# A nanobody against prephenate dehydrogenase

The target was prephenate dehydrogenase from Pseudomonadota, or possibly one domain of it: MHDSVIDRLNDTLKELYHQAIDADKKLAALRAKGQAKFSAVLREDSDFITHADHFMPYVAELAEELELLSSSSEAEYQALLTRMVHKIQLLATTLGQFMRLD

The starting binder was a 124-residue nanobody: QVQLVESGGGLVQAGGSLKVSCAASGRTFSDFSMAWFRQAPGKEREFVSGISRGGSTYYADSVKGRFTISRDNTKNTVSLQMDSLKPEDTAVYYCAALLVVGGRVWNPRIIWYWGQGTQVTVSS

Predicted structure:
Amino acid sequence: MHDSVIDRLNDTLKELYHQAIDADKKLAALRAKGQAKFSAVLREDSDFITHADHFMPYVAELAEELELLSSSSEAEYQALLTRMVHKIQLLATTLGQFMRLD
Amino acid sequence: QVQLVESGGGLVQAGGSLKVSCAASGRTFSDFSMAWFRQAPGKEREFVSGISRGGSTYYADSVKGRFTISRDNTKNTVSLQMDSLKPEDTAVYYCAALLVVGGRVWNPRIIWYWGQGTQVTVSS
């Protein structure tokens, strides 16, 4: 019933995964130079349970949520989808802003 | 890009054993949960077994107790040991990768990468 939405979200996660690989490489390089010292890449008041100093754990959280969404009841589907979309938008925006820093 | 290549399929008599293996390309193998699915002619692809990044294992009821999944992150491989094989196990077996698994649902639509498959045939 929701197959096309699941497919689109999965494609989005693949894009975020590749972006997170690149972002985490950039973070590692900055940290080797002493130029990145923050303990978390997203604010603690985000909807993410994860609080990590690199991006890949956040993508992993979203992938687990996609699994839950794909098996959710009709009653729970829309709330889970809405929350997941907000988290995706935040992560994608943060990744984009970070990768534009020189 | 992750490429998955299965090997080890073949013909075996009922009651016999067979091991299928999957080699993954790429240094990000440890990021993925890995699974085996199978597809018999005229049927939908079905979950067989999965193993999380941390080593937790999952099995379909039809194979529990007979099949054992394992992974080796240093060799980028996942393997499925199949014992006490039955004609009903005849299928193409596919290696699959997904980023994270909660352990409850192995939906084929959330799989990121599929192998080409290896044929397992169990004669009566």

Numbering is sequential along each chain, not by an antibody scheme. All structures and binding effects were computed rather than measured.

The site was helical, combining acidic target residues (Asp3, Asp7, Glu64, Glu67) with a more hydrophobic patch around Leu13 and Tyr17. The binder's CDR3 loop supplied most contacts, while CDR1 met target Tyr17. Each step mutated the baseline, the best binder so far, and only improvements were carried forward.

## Step 1: Gly103→Ala

Relative to the baseline, Gly103→Ala gave a binder predicted to be about equivalent. Glycine had grazed target Glu67; alanine made no lasting contact. Binder Val105 lost its backbone hydrogen bond to that glutamate, apparently at little cost.

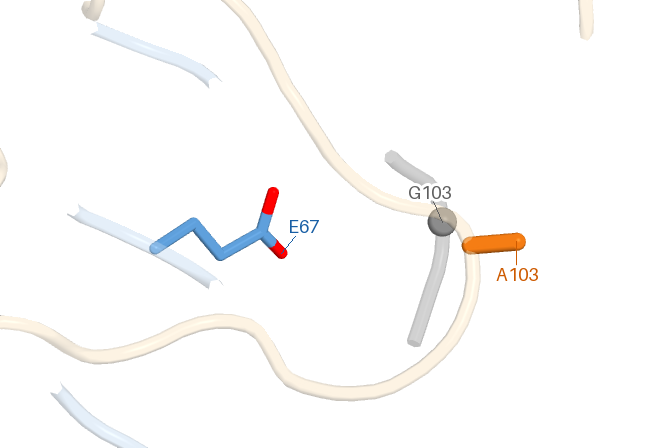
Gly103→Ala beside target Glu67, with the old side chain gray, the new one orange and target residues blue. Each close-up shows one of several predicted models, with close polar atoms joined by dashes; the discussion ignores those that don't recur across predictions.

## Step 2: Phe32→Gln + Asn107→Thr

With Phe32→Gln + Asn107→Thr, predicted affinity fell sharply. Phe32 had packed against target Tyr17, and Asn107 had hydrogen-bonded to target Ser70. The variant had no reliable pose, and disturbing either contact could have been responsible.

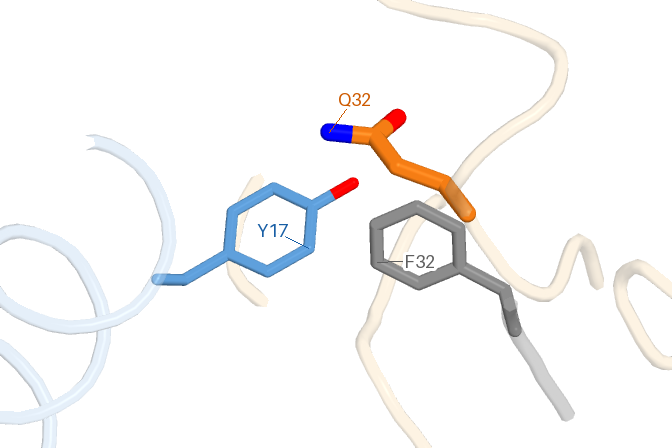
Phe32→Gln beside target Tyr17.

## Step 3: Thr28→Tyr

The Thr28→Tyr mutant was predicted to be affinity-neutral. It exchanged a hydrogen bond to target Tyr17 for packing on target Ile21 and a hydrogen bond to target Lys25, plausibly an even trade.

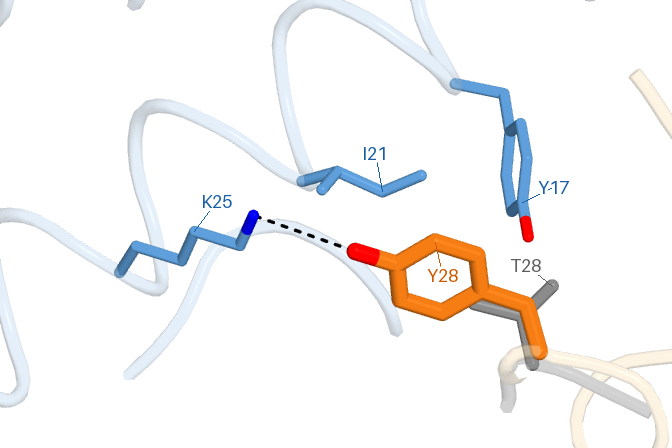
Thr28→Tyr with target Tyr17, Ile21 and Lys25.

## Step 4: Val105→Asn + Ile111→Asn

Val105→Asn + Ile111→Asn made a far poorer predicted binder. Val105 had rested on target Ser71, its backbone bonded to target Glu67, while Ile111 had only brushed target Asn10. No dependable complex emerged; replacing hydrophobic side chains with amides may have unsettled the loop.

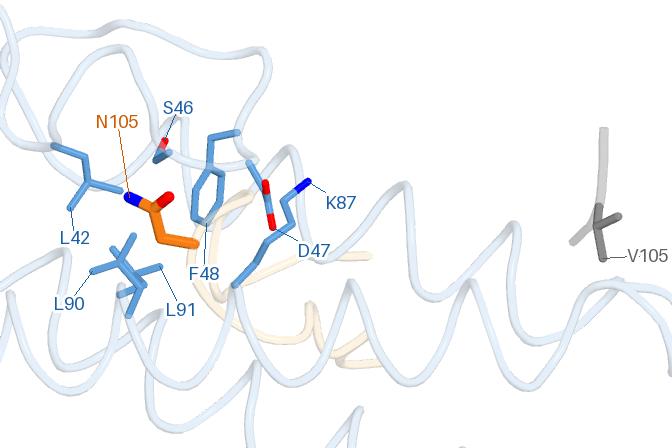
Val105→Asn, overlaid on the baseline pose, with target residues including Leu42, Phe48 and Leu90.

## Step 5: Arg27→Ile + Trp112→Val

When Arg27→Ile + Trp112→Val was introduced, computed affinity dropped. Arg27 had sat near the like charge of target Lys25. Trp112 had hydrogen-bonded to target Asn10 and covered target Leu13, Lys14 and Tyr17. Losing the indole may have outweighed any relief of repulsion, but the pose was uncertain and neither mutation was tested alone.

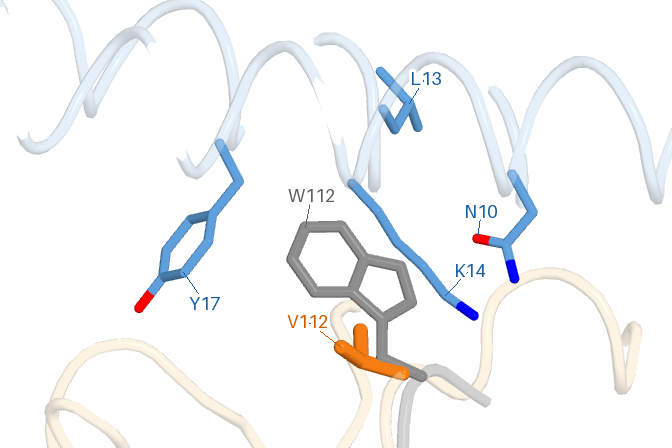
Trp112→Val, overlaid on the baseline pose, with target Asn10, Leu13, Lys14 and Tyr17.

## Step 6: Ile111→Leu

Ile111→Leu was classed as affinity-reducing in the prediction. Isoleucine had scarcely touched target Asn10, yet the leucine variant could not be placed with confidence. The contacts did not explain this; side-chain branching may have mattered to the loop's shape.

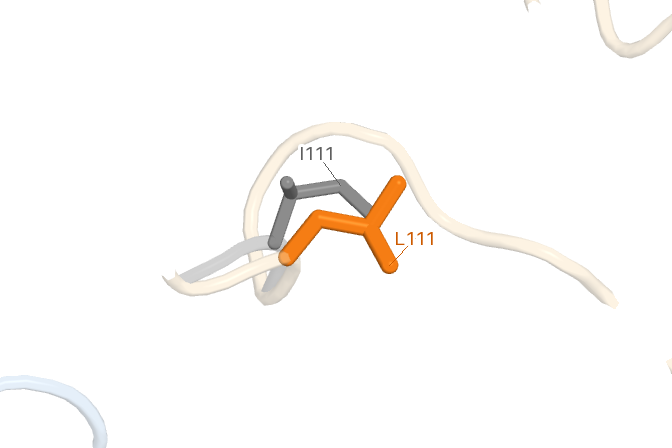
Ile111→Leu, with no target residue close enough to draw.

## Step 7: Val100→Gly + Val101→Arg

Val100→Gly + Val101→Arg made a better predicted binder and became the baseline. Val100 had packed on target Ala60, Ala63 and Glu64, whereas glycine only skimmed that helix. Val101 had grazed target Glu67; arginine formed a backbone hydrogen bond to it and packed on target Glu64.

A positive side chain plausibly suited this acidic surface, though glycine's flexibility may also have helped. Elsewhere, binder Val105 lost its backbone bond to target Glu67, and binder Asn107 its packing on target Ser70.

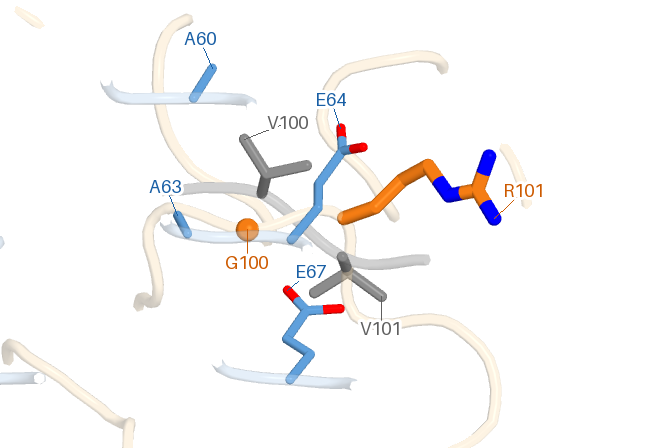
Val100→Gly + Val101→Arg with target Ala60, Ala63, Glu64 and Glu67.

## Step 8: Phe32→Thr + Gly102→Val

With Phe32→Thr + Gly102→Val, modelled affinity fell steeply, and no credible pose remained. Threonine removed the ring that had lain on target Tyr17, while valine may have strained the backbone where Gly102 had bonded to target Glu67. Their effects could not be separated.

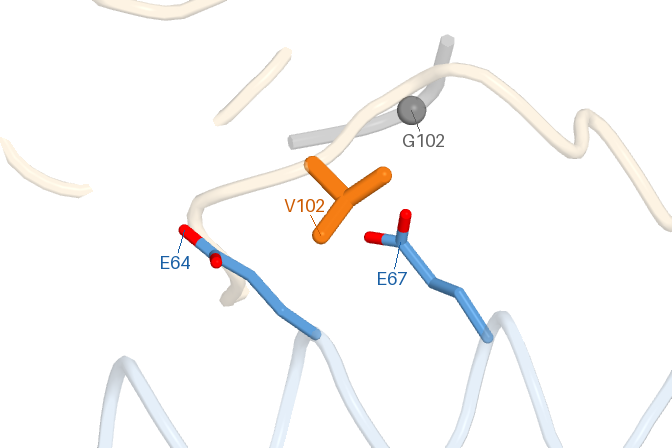
Gly102→Val, overlaid on the baseline pose, with target Glu64 and Glu67.

## Step 9: Asn107→Ser

The Asn107→Ser mutant was predicted to be affinity-reducing. Asparagine by now only brushed target Ser70, and the shorter serine held no steady contact. Binder Trp112 gained a backbone hydrogen bond to target Lys14, so the contacts explained the decline poorly.

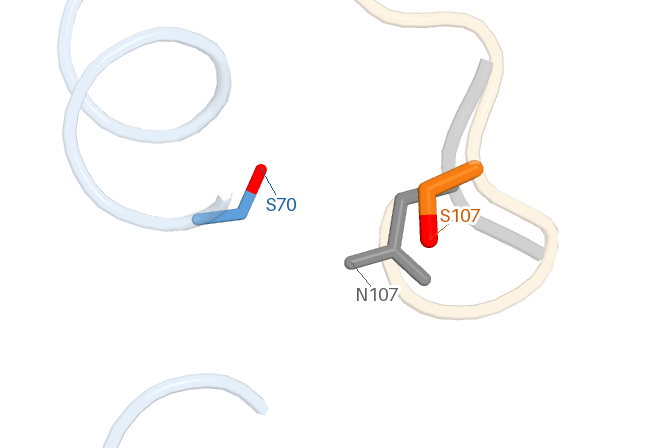
Asn107→Ser beside target Ser70.

## Step 10: Arg27→His + Arg109→Lys

Against the baseline, Arg27→His + Arg109→Lys gave a poorer predicted binder. Histidine removed the like charge near target Lys25 and grazed target Ile21. Arg109 had formed salt bridges with target Asp3 and Asp7; lysine bridged only the latter, although it still packed on the former and gained a backbone bond to target Asn10. Arginine's broad guanidinium probably spanned the aspartates better, but His27 may have shared the blame.

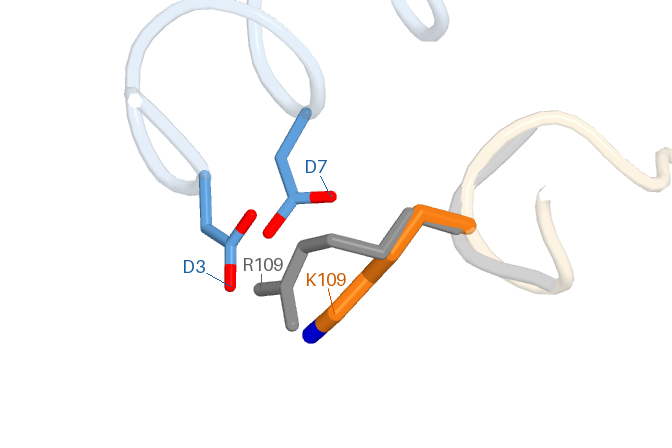
Arg109→Lys with target Asp3 and Asp7.

## Step 11: Leu99→Glu + Arg109→Tyr

On introducing Leu99→Glu + Arg109→Tyr, predicted affinity plunged. Leu99 had packed among target Tyr17, Val59 and Ala63, an unlikely home for a carboxylate, and tyrosine could not reproduce the salt bridges of Arg109. Without a trustworthy pose, both explanations remained inferences.

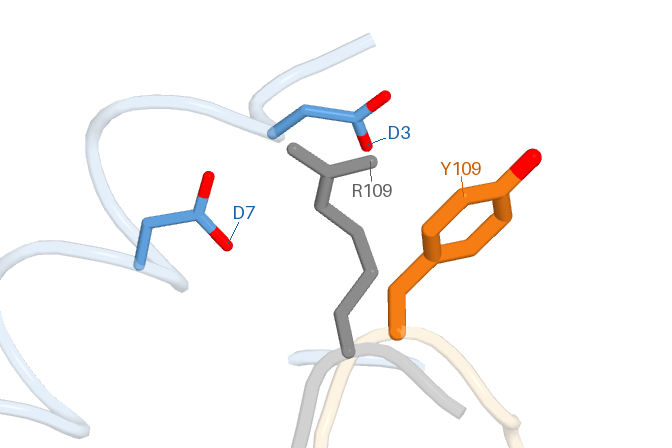
Arg109→Tyr, overlaid on the baseline pose, with target Asp3 and Asp7.

## Step 12: Gly102→Phe + Trp112→Ile

Gly102→Phe + Trp112→Ile was computed to be affinity-enhancing and was kept. Position 102 traded a backbone bond to target Glu67 for packing on target Glu64. Isoleucine surrendered tryptophan's broad contacts, merely brushing target Asn10 and Lys14.

The surroundings rearranged. Binder Leu99 shifted from target Ala63 to Leu13, the backbone bond of binder Arg101 moved from target Glu67 to Glu64, binder Val105 settled on target Glu67, and binder Thr28 lost its bond to target Tyr17. The gain may have reflected this reseating, with neither mutation separately credited.

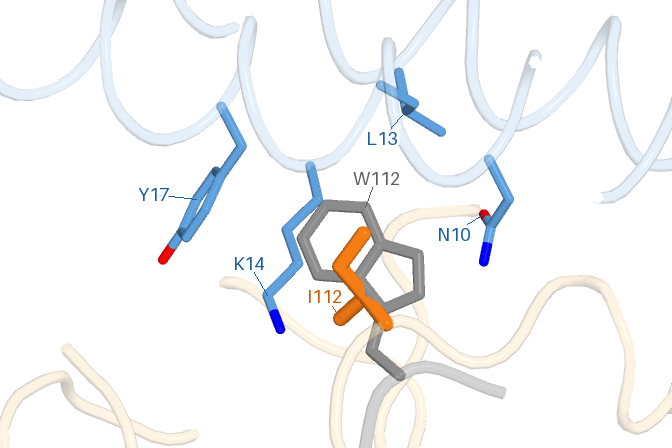
Trp112→Ile with target Asn10, Leu13, Lys14 and Tyr17.

## Step 13: Gly103→Tyr

Gly103→Tyr made a better predicted binder and was carried forward. Glycine had lacked a steady contact, whereas tyrosine lay against target Glu67. Binder Asn107 regained its hydrogen bond to target Ser70, while binder Phe102 stopped packing on target Glu64. The ring presumably offered reach that alanine, on the earlier baseline, had lacked.

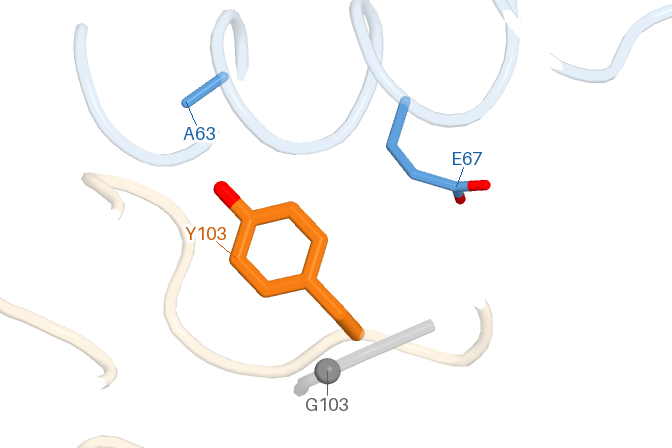
Gly103→Tyr with target Ala63 and Glu67.

## Step 14: Asn107→Leu + Tyr113→Trp

With Asn107→Leu + Tyr113→Trp, expected affinity fell greatly and the pose became unreliable. Leucine's side chain could not hydrogen-bond to target Ser70. Tyr113 had packed on target Lys14 and bonded to target His18, a fit that the bulkier indole may have spoiled. Either loss could have dominated.

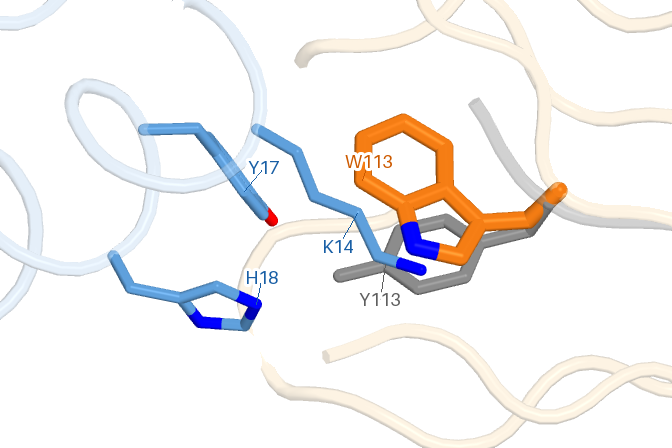
Tyr113→Trp, overlaid on the baseline pose, with target Lys14, Tyr17 and His18.

## Step 15: Ile112→Phe

The Ile112→Phe mutant was modelled as affinity-reducing. Isoleucine had by now packed on target Lys14; phenylalanine also reached target Asn10, Leu13 and Tyr17, and binder Leu99 gained target Val59 and Ala60. Binder Tyr113, however, lost its packing on target Lys14, suggesting that the ring displaced a more useful neighbor.

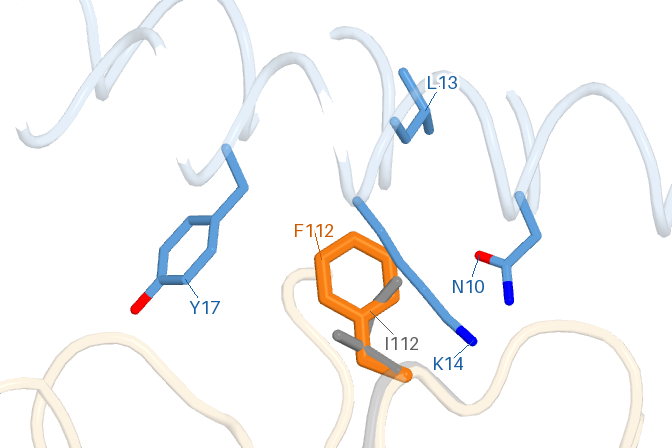
Ile112→Phe with target Asn10, Leu13, Lys14 and Tyr17.

## Step 16: Tyr113→Arg

Tyr113→Arg alone gave a far poorer predicted binder, with no convincing pose. It removed the ring and hydroxyl that had suited target Lys14 and His18, and probably brought a repelling charge near that lysine.

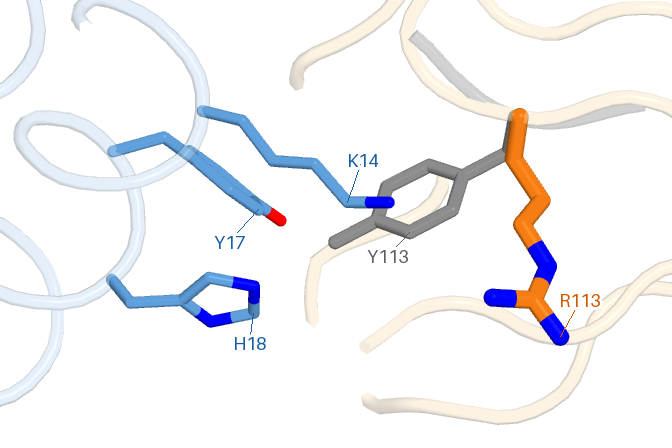
Tyr113→Arg, overlaid on the baseline pose, with target Lys14, Tyr17 and His18.

## Step 17: Asn107→Ser + Ile112→Asn

When Asn107→Ser + Ile112→Asn went in, computed affinity dropped sharply and placement became uncertain. The old residues had bonded to target Ser70 and packed on target Lys14, respectively. Serine had already been unfavorable alone, and a polar residue at 112 may have compounded the loss.

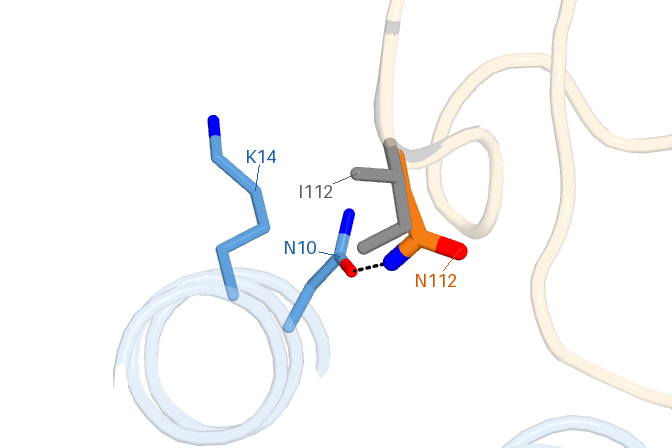
Ile112→Asn, overlaid on the baseline pose, with target Asn10 and Lys14.

## Step 18: Ile111→Val

Ile111→Val was predicted to be affinity-enhancing and entered the baseline. Both residues made the same backbone hydrogen bond to target Asn10, so contacts did not explain the gain. A smaller, still β-branched side chain may have fitted the loop better.

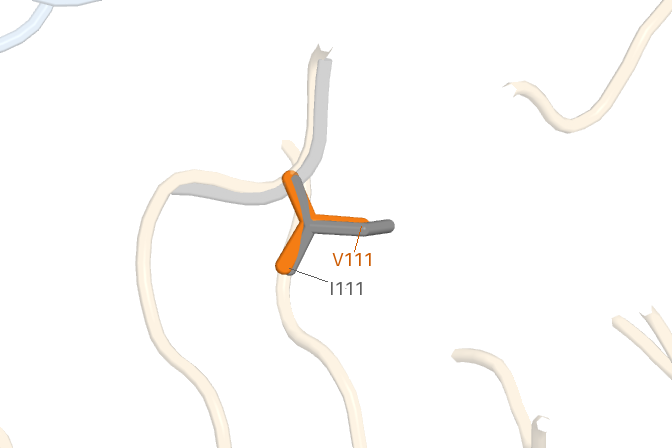
Ile111→Val, with no target residue near enough to show.

## Step 19: Val111→Gln

Relative to the baseline, Val111→Gln made a much poorer predicted binder. Valine had bonded to target Asn10 through its backbone; the glutamine variant had no reliable pose. A longer, polar side chain perhaps failed to support that backbone arrangement.

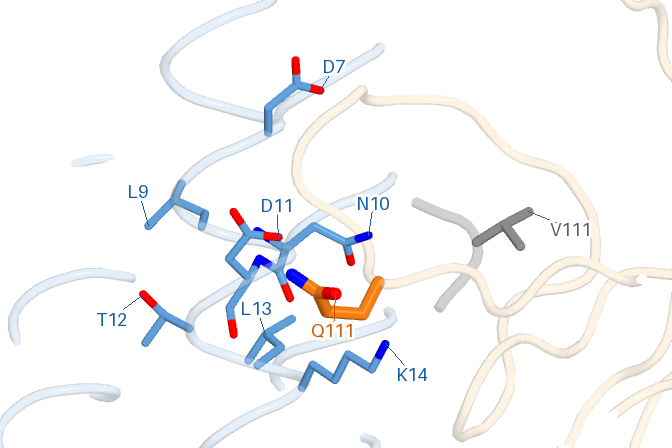
Val111→Gln, overlaid on the baseline pose, with target residues including Asp7, Asn10 and Lys14.

## The resulting design

The best design came from step 18 and was predicted to bind far better than the start: QVQLVESGGGLVQAGGSLKVSCAASGRTFSDFSMAWFRQAPGKEREFVSGISRGGSTYYADSVKGRFTISRDNTKNTVSLQMDSLKPEDTAVYYCAALLGRFYRVWNPRIVIYWGQGTQVTVSS

It carried Val100→Gly + Val101→Arg + Gly102→Phe + Gly103→Tyr + Ile111→Val + Trp112→Ile, all in CDR3, and its interface was modelled with confidence.

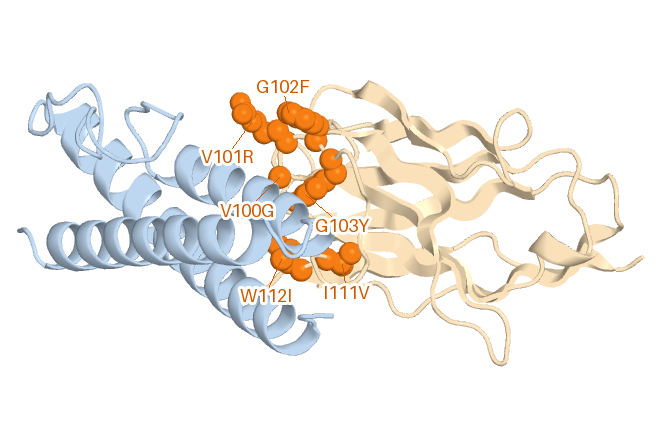
The final complex, with the target pale blue, the binder pale orange and side chains that differ from the start as orange spheres.

## What this target wants from a binder

The predictions favored arginine opposite the acidic patches: binder Arg109 formed salt bridges with target Asp3 and Asp7, and binder Arg101, introduced together with Gly100, finished with one to target Glu64. They also favored nonpolar or aromatic packing, with binder Phe32 and Leu99 on target Tyr17, and binder Tyr103, Val105 and Ile110 around target Glu67. Binder Asn107 supplied an amide for target Ser70, and binder Tyr113 a phenol for target Lys14 and His18.

Compact, β-branched residues did best at binder positions 111 (valine) and 112 (isoleucine, introduced with Phe102). The clearest things to avoid in the binder were leucine or glutamine at 111, serine at 107, arginine at 113, and phenylalanine at 112 despite its wider contact. Polar replacements for Phe32 or Leu99, and loss of Arg109, also fared badly, though only tested alongside other mutations.